User: What surface of the DUF1735 domain-containing protein does this nanobody cover, and through which residues?
Target: MAKFINFNIVGGYDVATGAADASLNGDNLVAVDGILNVKAEAGLGGEYNVVLQLTGGLSCRVTCSTDADATDPAASIPSASNYLALMKKAVNRAITANPGGVKASVILPLDSDDPNIKYDESLRVYWKDILIS
Starting nanobody: QVQLVESGGGLVQPGGSLRLSCAASGFISSLPLLSWVRQAPGEGFEWVSSITKDGRIRDGDSAKGRFTTSRDDAKNTLYLQMSNLQPEDTGVYYCATADGRDYGYESASWGQGTQVTVSS

Predicted starting complex, target first:
């Protein structure tokens, strides 16, 4: 099992402040040993999130968007059916991954209902925000 | 913290309309986000709609074309005008606002909810 899962952020956007935040960009690591459970949900603004319940009474909320630019994730929500379930599956896959190093990146699936589509940049989904609270 | 009280729920027939209200104890214009969330019996929460501090409205799939979200800053009240209601719209409707930086459900301030029942 990986020691960390990684959320690589592109076009970081701080949902809480409503502003672009380039300091979020790149790798954001969460220790696997600290994760108690995983869920995926639409947040209060409608944006799609995974929520990691962490030890110590903390949680980690990671937000996605179909827009690569630093824009409000609620404006560009994945349209595919069951995408929240796919987000949760992607996180669980990374948690149980057996990488050659100490981290496993959480790879978001394409925004598509067609399982035969394997690559299409126009269907890519991006991590935008991560908040531990 | 802010207290929220929903009202306006009730029993309606399919195709009917209701207007829900959410009264806030503080200045509604200072809240970063106000949301309508519903819960059907035995189900999880479903986000219905939101309005941001700067007035941007976002509608979930269940609300598009049928529900209208608005607010009246002078009355500190959030509204949800629901039309063409169907049995699948039955549930408890809550208003909620983020408290601080976390827009998640566990950190939000919630009202007590108002029951909407759509039944022939």
């Amino acid at each position: 099992m990986a020691k960390f899962i990684n959320f690589n952020i592109v076009g970081g956007y701080d949902v809480a402040t409503g502003a672009a935040d380039a300091s979020l960009n790149g790798d954001n690591l969460v220790a696997v040993d600290g994760i108690l459970n995983v869920k995926a949900e639409a947040g209060l603004g409608g944006e799609y999130n995974v929520v990691l319940q962490l030890t110590g009474g903390l949680s980690c909320r990671v937000t996605c968007s179909t827009d690569a630019d630093a824009t409000d994730p609620a404006a560009s929500i994945p349209s595919a059916s069951n995408y929240l379930a796919l987000m949760k599956k992607a996180v669980n896959r990374a948690i149980t991954a057996n990488p050659g190093g100490v981290k496993a990146s959480v790879i978001l699936p394409l925004d598509s209902d067609d399982p035969n589509i394997k690559y299409d940049e126009s269907l890519r989904v991006y991590w935008k925000d991560i908040l531990i609270s | 913290q802010v207290q929220l009280v929903e009202s306006g729920g009730g029993l309606v027939q399919p195709g009917g309309s209701l207007r829900l209200s959410c009264a806030a104890s503080g200045f509604i214009s200072s809240l970063p986000l106000l949301s309508w969330v519903r819960q059907a019996p035995g189900e999880g929460f479903e986000w219905v709609s939101s309005i941001t501090k700067d007035g941007r409205i976002r509608d979930g799939d269940s609300a598009k074309g049928r529900f209208t979200t608005s607010r009246d800053d002078a009355k500190n009240t959030l509204y949800l005008q629901m039309s063409n209601l169907q049995p699948e719209d039955t549930g408890v409707y809550y208003c909620a606002t983020a408290d601080g930086r976390d827009y998640g459900y566990e950190s939000a301030s919630w009202g007590q909810g108002t029951q909407v029942t759509v039944s022939s």

Expert: It covers a patch centred on target L44 and its neighbours A42, G43, G45 and G46. Around that centre lie a nonpolar stretch, V15 to T17, the alanines A74 and A75, and charged residues: D14, E41, E47 and D72 are acidic, K39 and R61 basic. Numbering simply counts along each chain, so it isn't a standard antibody scheme.

In the binder, L33 and S35 (CDR1), W47 (framework) and Y105 (CDR3) all pack on L44. The side chains of S35, W47 and S50 (CDR2) also hydrogen-bond to L44's backbone. At the edges, binder R56 pairs with target D72, D102 with R61, and E106 with K39. Y103 packs on V15 and A16.

The structures and the outcomes here are both computed; no affinity has been measured, so whether any of these designs really binds is unknown.

User: The starting design is the first parent. Trial 1 makes S35N+A96K, in CDR1 and CDR3. How does it compare?

Expert: S35N+A96K is predicted to impair binding, so the parent stays. S35 hydrogen-bonds to the backbone of target L44 and packs on it, while A96 only grazes L44. The variant has no reliably placed complex, so its new contacts can't be read. Both replacements are larger, and crowding near L44 is a plausible reason, though the pair doesn't show which mutation matters more.

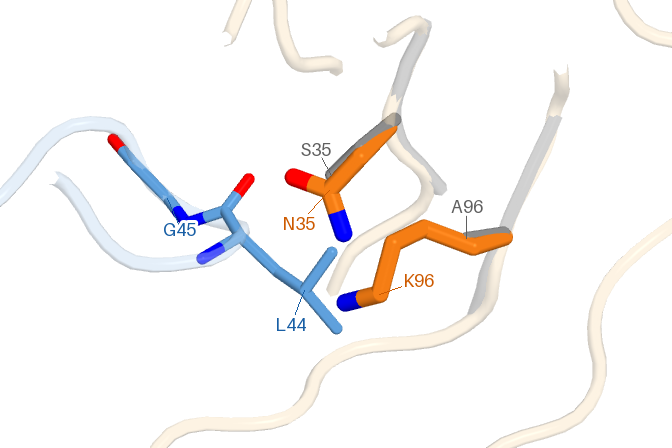
S35N+A96K in orange over the old side chains in gray, laid onto the parent's pose, with target L44 and G45 in blue. These views use one predicted model apiece and draw its polar contacts as dashes; the description keeps to bonds found in a majority of the models.

User: Trial 2 makes S50Q+D102V on the same parent, in CDR2 and CDR3. What is the result?

Expert: This pair, too, is predicted to impair binding, and the parent is kept. S50 hydrogen-bonds to the backbone of L44. D102 forms a salt bridge with target R61, packs on L131 and hydrogen-bonds to S133. Valine has no charge to offer R61, and glutamine is bulkier than serine; either could contribute. The model gives no trustworthy pose, so the two effects can't be separated.

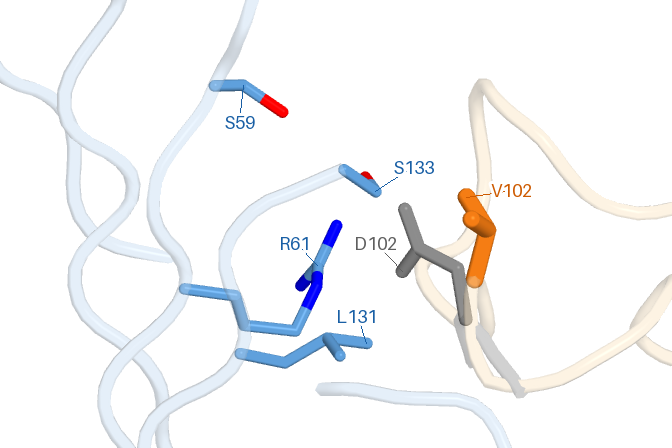
D102V from trial 2, shown with target S59, R61, L131 and S133.

User: Trial 3 changes one residue, S35K. Does the CDR1 position accept lysine?

Expert: S35K is predicted to impair binding by a wide margin, so the parent remains. Here the mutation stands alone, so the loss belongs to position 35. The small serine that packs on L44 and bonds to its backbone gives way to a long, positively charged side chain, and the predicted complex is no longer well defined. Lysine is probably too large and too charged for this spot beside a leucine.

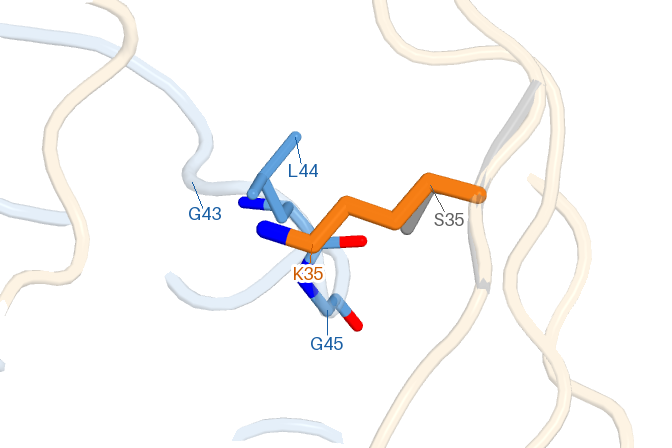
S35K laid onto the parent's pose, with target G43, L44 and G45.

User: Trial 4 makes Y103R+G104S, neighbours in CDR3. What happens?

Expert: Y103R+G104S is predicted to improve binding, and it becomes the new parent. Y103 packs on V15 and A16. R103 keeps the packing on V15 and the backbone-to-backbone hydrogen bond with L44, and adds a salt bridge with target E47 and a side-chain hydrogen bond to the backbone of V15. S104, like G104, makes only slight contact with L44 and R61. Some contacts go: D102 loses its bond to S133, and Y105 its packing on G43. The opposite charges of R103 and E47 are a likely source of the gain, but G104S isn't tested apart from it.

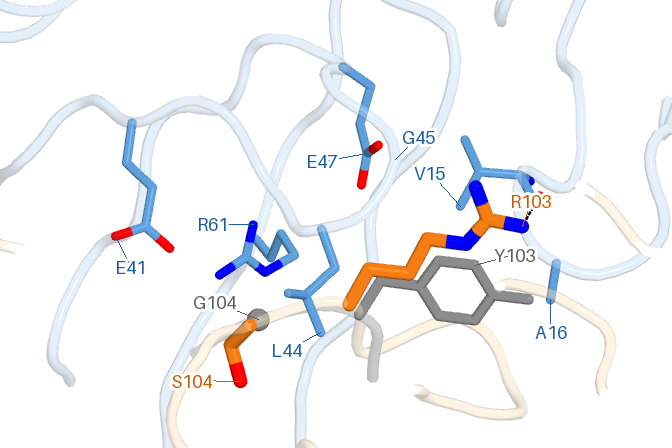
Y103R+G104S, with target V15, A16, E41, L44, G45, E47 and R61.

User: Trial 5 makes S35D+A108K on this new parent, in CDR1 and CDR3. How does it do?

Expert: Binding is predicted to be strongly impaired by S35D+A108K, and the parent stands. S35 sits on L44, and A108 lightly touches the same residue. The mutations put an acid and a base beside that nonpolar side chain, which probably suits neither. With no dependable pose for the variant, the loss can't be divided between them.

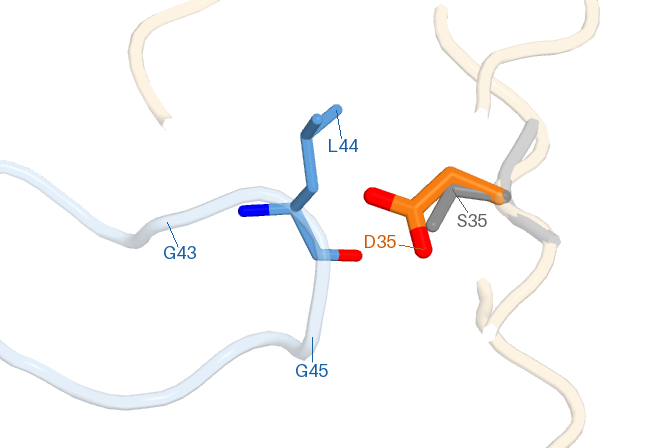
S35D from trial 5, laid onto the parent's pose, with target G43, L44 and G45.

User: Trial 6 makes a single CDR3 mutation, A98M. What does methionine do there?

Expert: A98M is predicted to improve binding, and it is carried forward as the parent. A98 only brushes L44, whereas M98 packs on target V15 and A16. Y105 also regains its packing on G43. The salt bridge between R103 and E47 is absent from this model, so the improvement comes despite that loss. A longer nonpolar side chain likely suits the nonpolar surface of V15 and A16.

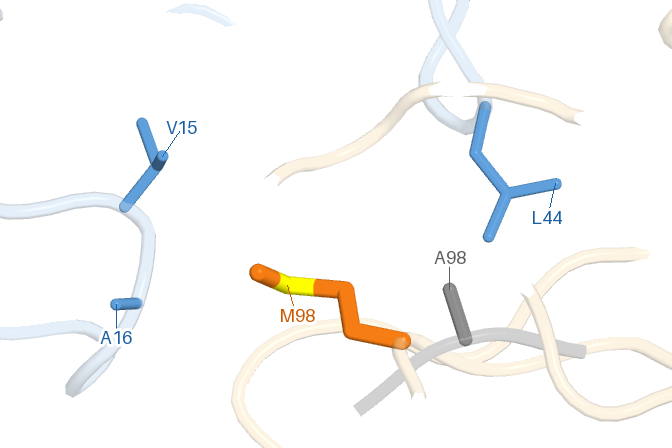
A98M, with target V15, A16 and L44.

User: Trial 7 tries A96D, also in CDR3. What follows?

Expert: A96D is predicted to impair binding severely, so the parent is unchanged. In this parent A96 packs on L44; D96 makes only slight contact with it. The whole pose shifts: M98 moves onto L44 and G45 and W47 gains A42, while L33 and S35 lose their packing on L44 and T52 loses D72. A charged acid is probably a poor match for the nonpolar side chain of L44.

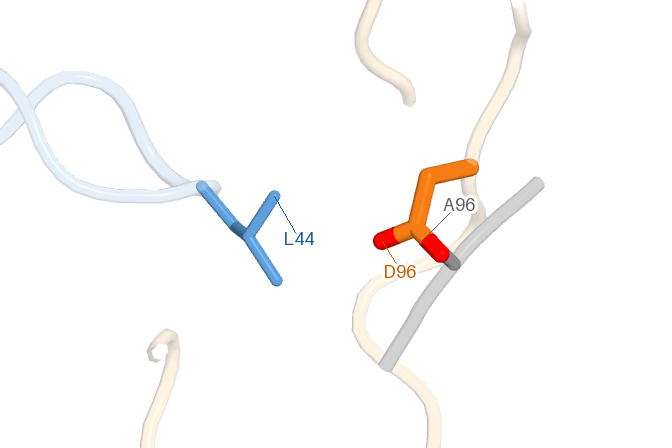
A96D, with target L44.

User: Trial 8 makes S50Q by itself. What does it show about CDR2?

Expert: On its own, S50Q is predicted to impair binding by a large margin, and the parent is retained. S50 lightly touches L44 and G45 in this parent, while Q50 packs on G45 and A74. More contact therefore comes with a worse prediction, and the contact list doesn't explain why. Glutamine's extra bulk may fit badly here, but that is only an inference.

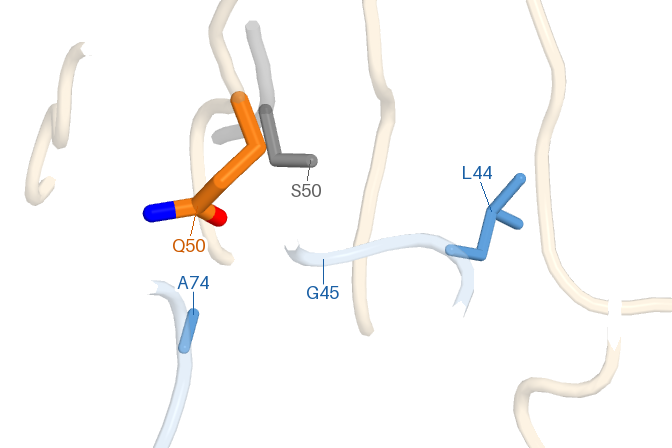
S50Q, with target L44, G45 and A74.

User: Trial 9 makes S50T+D102R, in CDR2 and CDR3. How does the parent compare?

Expert: The parent stays ahead, because S50T+D102R is predicted to impair binding greatly. T50 gains a hydrogen bond to the backbone of L44 and packs on G45. D102, which packs on target R61, becomes an arginine that only grazes S133. The pose shifts, and L33, S35 and T52 lose packing on G45, L44 and D72 respectively, although R103 regains its salt bridge with E47. Placing a positive R102 near the positive R61 is a likely problem, but the pair leaves T50's share open.

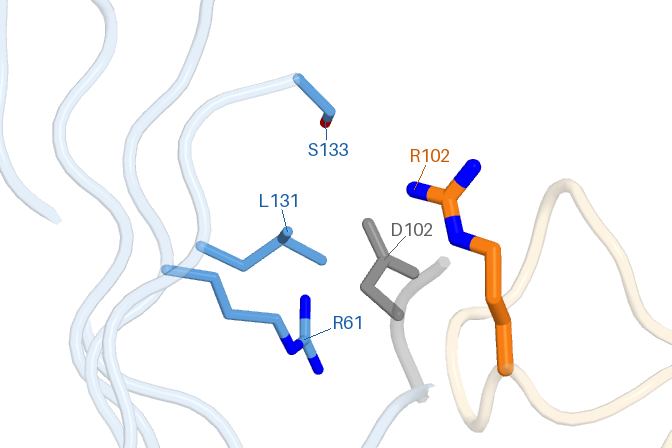
D102R from trial 9, with target R61, L131 and S133.

User: Trial 10 makes R58Y+D102S, in CDR2 and CDR3. What is the outcome?

Expert: R58Y+D102S is predicted to improve binding and becomes the parent. R58 hydrogen-bonds to the backbone of A74 and packs on A74 and A75; Y58 gives up the hydrogen bond but keeps the packing. S102 touches R61 and L131 only lightly, where D102 packed on R61. Elsewhere, R101 gains a salt bridge with target D14, and S50 regains its bond to the backbone of L44. S35 and A96 lose packing on L44. Tyrosine's aromatic ring probably suits the two alanines, but neither mutation can claim the gain alone.

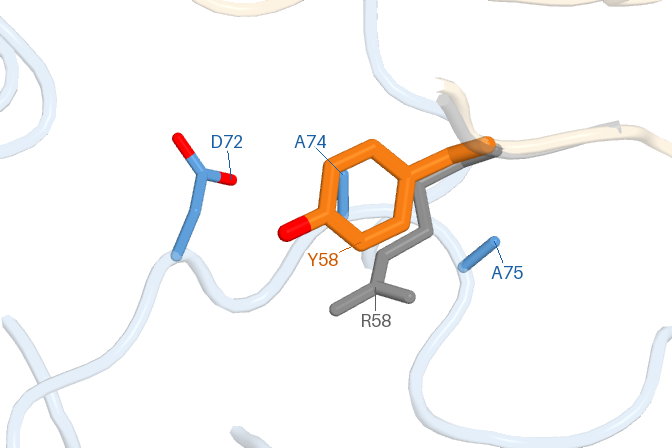
R58Y from trial 10, with target D72, A74 and A75.

User: Trial 11 makes Y58N+Y105N, in CDR2 and CDR3. How does that fare?

Expert: Y58N+Y105N is predicted to impair binding, so both tyrosines stay in the parent. N58 swaps packing on A74 and A75 for a hydrogen bond to the backbone of A74. N105 barely meets L44, where Y105 packs on both G43 and L44. W47 also loses its bond to the backbone of L44, and R103 its salt bridge with E47. Losing two aromatic side chains at once is a reasonable explanation, with their separate shares unknown.

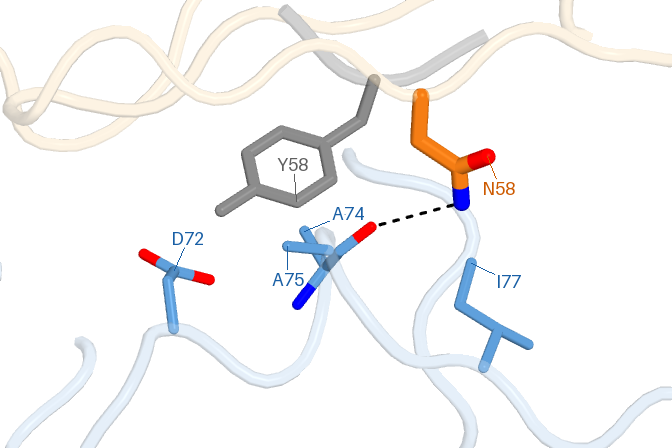
Y58N from trial 11, with target D72, A74, A75 and I77.

User: Trial 12 makes S50D+R101A, in CDR2 and CDR3. What is predicted?

Expert: S50D+R101A is predicted to impair binding heavily, and the parent holds. S50 bonds to the backbone of L44. R101 pairs with target D14 and packs on A16 and L131. Alanine cannot pair with D14, which may account for part of the loss. The variant's placement is too uncertain to read, and S50D may contribute as well.

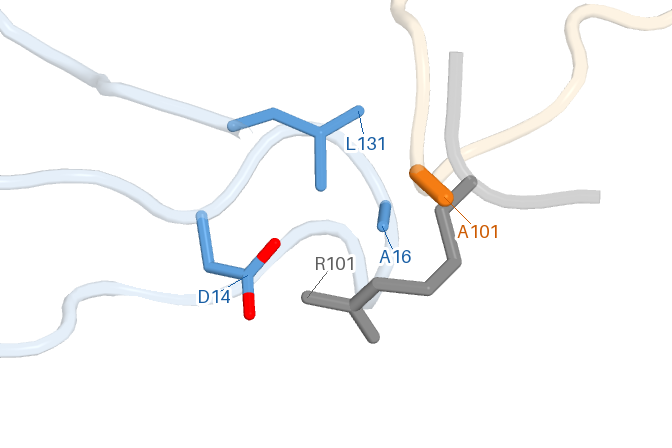
R101A from trial 12, laid onto the parent's pose, with target D14, A16 and L131.

User: Trial 13 is Y105E alone. What does an acid do at this CDR3 position?

Expert: Y105E is predicted to impair binding to a large degree, leaving the parent in place. Y105 packs on G43 and L44, at the centre of the patch. Glutamate replaces that aromatic ring with a negative charge, and the modelled complex loses its definite arrangement. The likely reason is that an acid cannot supply the same packing on L44.

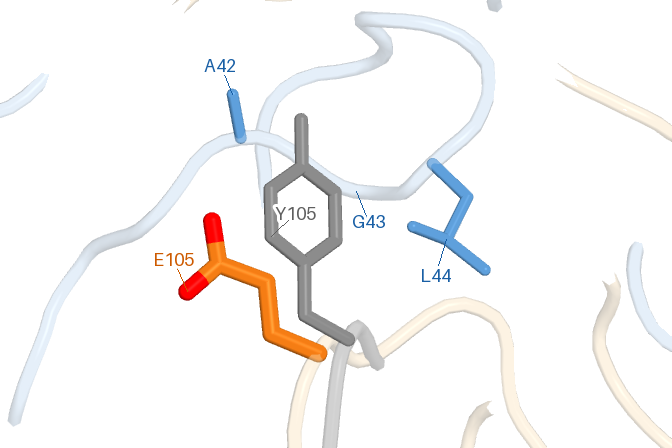
Y105E, with target A42, G43 and L44.

User: Trial 14 makes A108R, near the end of CDR3. Is there room for arginine?

Expert: Apparently not: A108R is predicted to impair binding by a wide margin, and the parent is kept. A108 packs on L44, but R108 holds no lasting contact with the target. A long, charged side chain is probably a poor substitute for a small nonpolar one here.

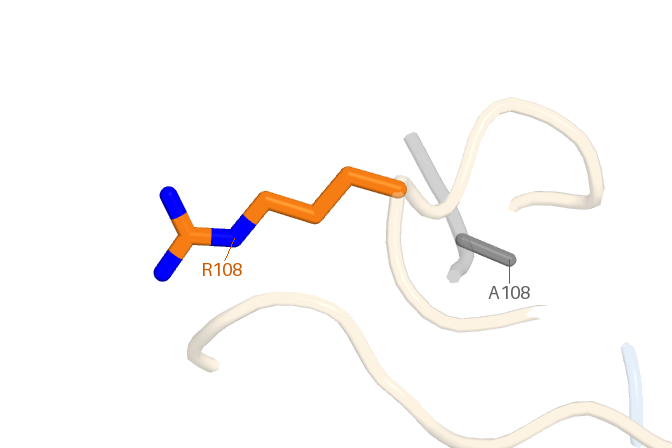
A108R, with the old binder laid onto the new pose and no target residue close enough to be drawn.

User: Trial 15 makes S102N+R103K, side by side in CDR3. Does lysine stand in for arginine?

Expert: Not in this combination: S102N+R103K is predicted to impair binding strongly, so the parent remains. R103 forms salt bridges with target E47 and D72. K103 still packs on V15 and E47, adds L44 and keeps the backbone bond to L44, but has neither salt bridge. N102 packs on L131, Y105 gains a bond to the backbone of A42, and A108 loses its packing on L44. The missing salt bridges may explain some of the loss, though S102N could share in it.

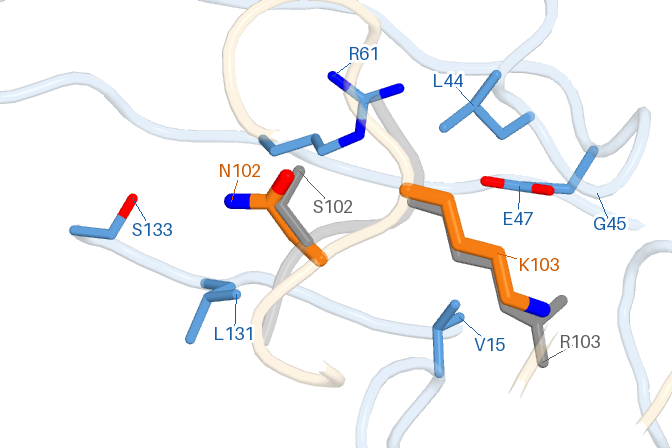
S102N+R103K, with target V15, L44, G45, E47, R61, L131 and S133.

User: Trial 16 makes P32D+M98D, in CDR1 and CDR3. What do the two aspartates do?

Expert: They are predicted to impair binding markedly, and the parent stays. P32 packs on target T17, but D32 makes no steady contact. M98 packs on V15 and A16, but D98 only skims L44. R101 also loses its salt bridge with D14. Acids are likely poor replacements for nonpolar side chains on this surface, though the trial can't rank the two changes.

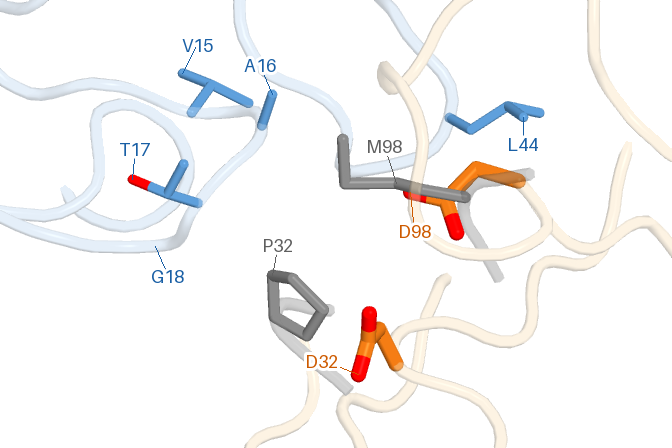
P32D+M98D, with target V15, A16, T17, G18 and L44.

User: Trial 17 makes T52R, in CDR2 and close to target D72. What is its effect?

Expert: T52R is predicted to impair binding by a large amount, so the parent keeps T52. Yet T52 merely packs on D72, while R52 forms a salt bridge with it. R103 and Y105 also gain hydrogen bonds, to the backbones of V15 and A42. The contacts alone would suggest a gain, so they don't explain this result.

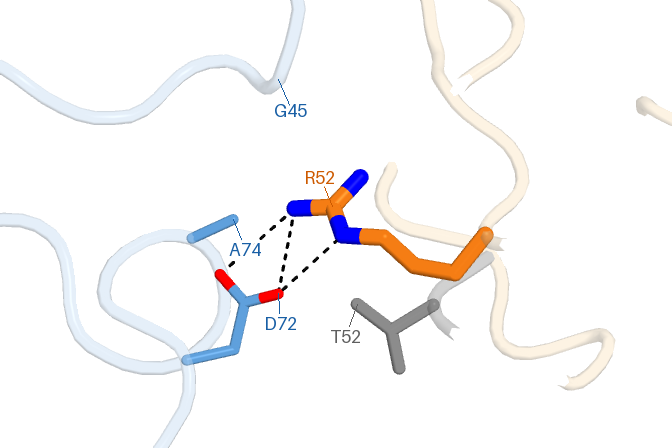
T52R, with target G45, D72 and A74.

User: Trial 18 makes R101V+R103F, both in CDR3. What happens without the two arginines?

Expert: R101V+R103F is predicted to impair binding severely, and the parent is unchanged. R101 pairs with D14, and R103 with E47 and D72. Neither valine nor phenylalanine carries a charge, so losing those pairings is a likely cause. No clear pose emerges for the variant, and the two positions can't be judged separately.

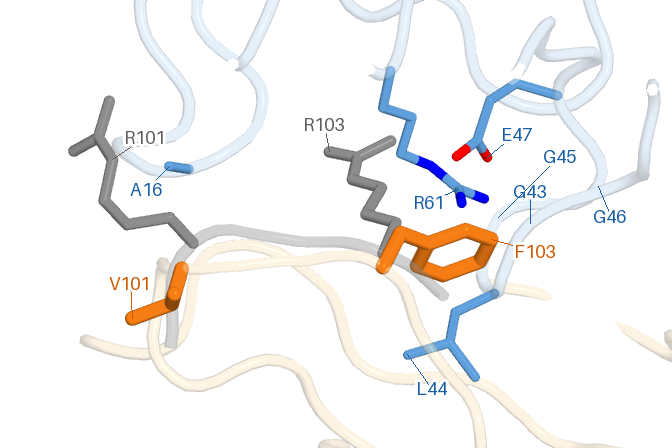
R101V+R103F laid onto the parent's pose, with target A16, G43, L44, G45, G46, E47 and R61.

User: Which design is the overall best, and what does it carry?

Expert: The best is the parent set in trial 10, which carries R58Y+A98M+D102S+Y103R+G104S. It is predicted to bind far better than the starting design.
Final nanobody: QVQLVESGGGLVQPGGSLRLSCAASGFISSLPLLSWVRQAPGEGFEWVSSITKDGRIYDGDSAKGRFTTSRDDAKNTLYLQMSNLQPEDTGVYYCATMDGRSRSYESASWGQGTQVTVSS

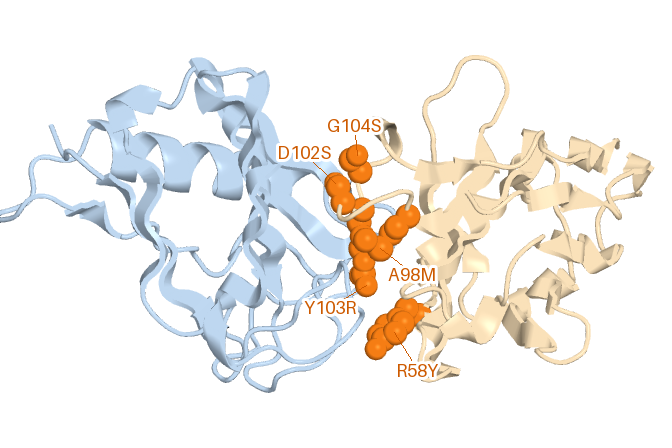
The whole final complex, target in pale blue and binder in pale orange, with the side chains that differ from the start as orange spheres.

User: What does this target want from a binder?

Expert: The predictions favor a close fit around L44. Binder positions 35, 50, 96 and 108 want small side chains there. S35K, S50Q, A96D and A108R are each predicted to do serious harm alone, and the other replacements at these positions fail too, though in pairs. Y105 supplies aromatic packing on G43 and L44: glutamate fails there alone, and asparagine fails alongside Y58N. L33 and W47 also pack at this centre, but no trial tests them.

Beyond the centre, position 98 wants a nonpolar side chain long enough to reach V15 and A16; methionine earns that on its own. P32 packs on T17 nearby, and aspartates at 32 and 98 together are predicted to be costly. Position 58 appears to favor tyrosine against A74 and A75, although both trials there are pairs.

For the target's acids, arginine at 101 suits D14 and arginine at 103 suits E47 and D72. Every replacement tried for them is paired with another mutation, so their individual weights stay uncertain. At 102, serine appears in the best design, while valine, arginine and asparagine each occur in losing pairs; an acid facing R61 doesn't seem essential.

Avoid bulk or charge against L44, and don't assume that an added contact helps. T52R gains a salt bridge with D72 and S50Q gains packing, yet both are predicted to weaken binding greatly.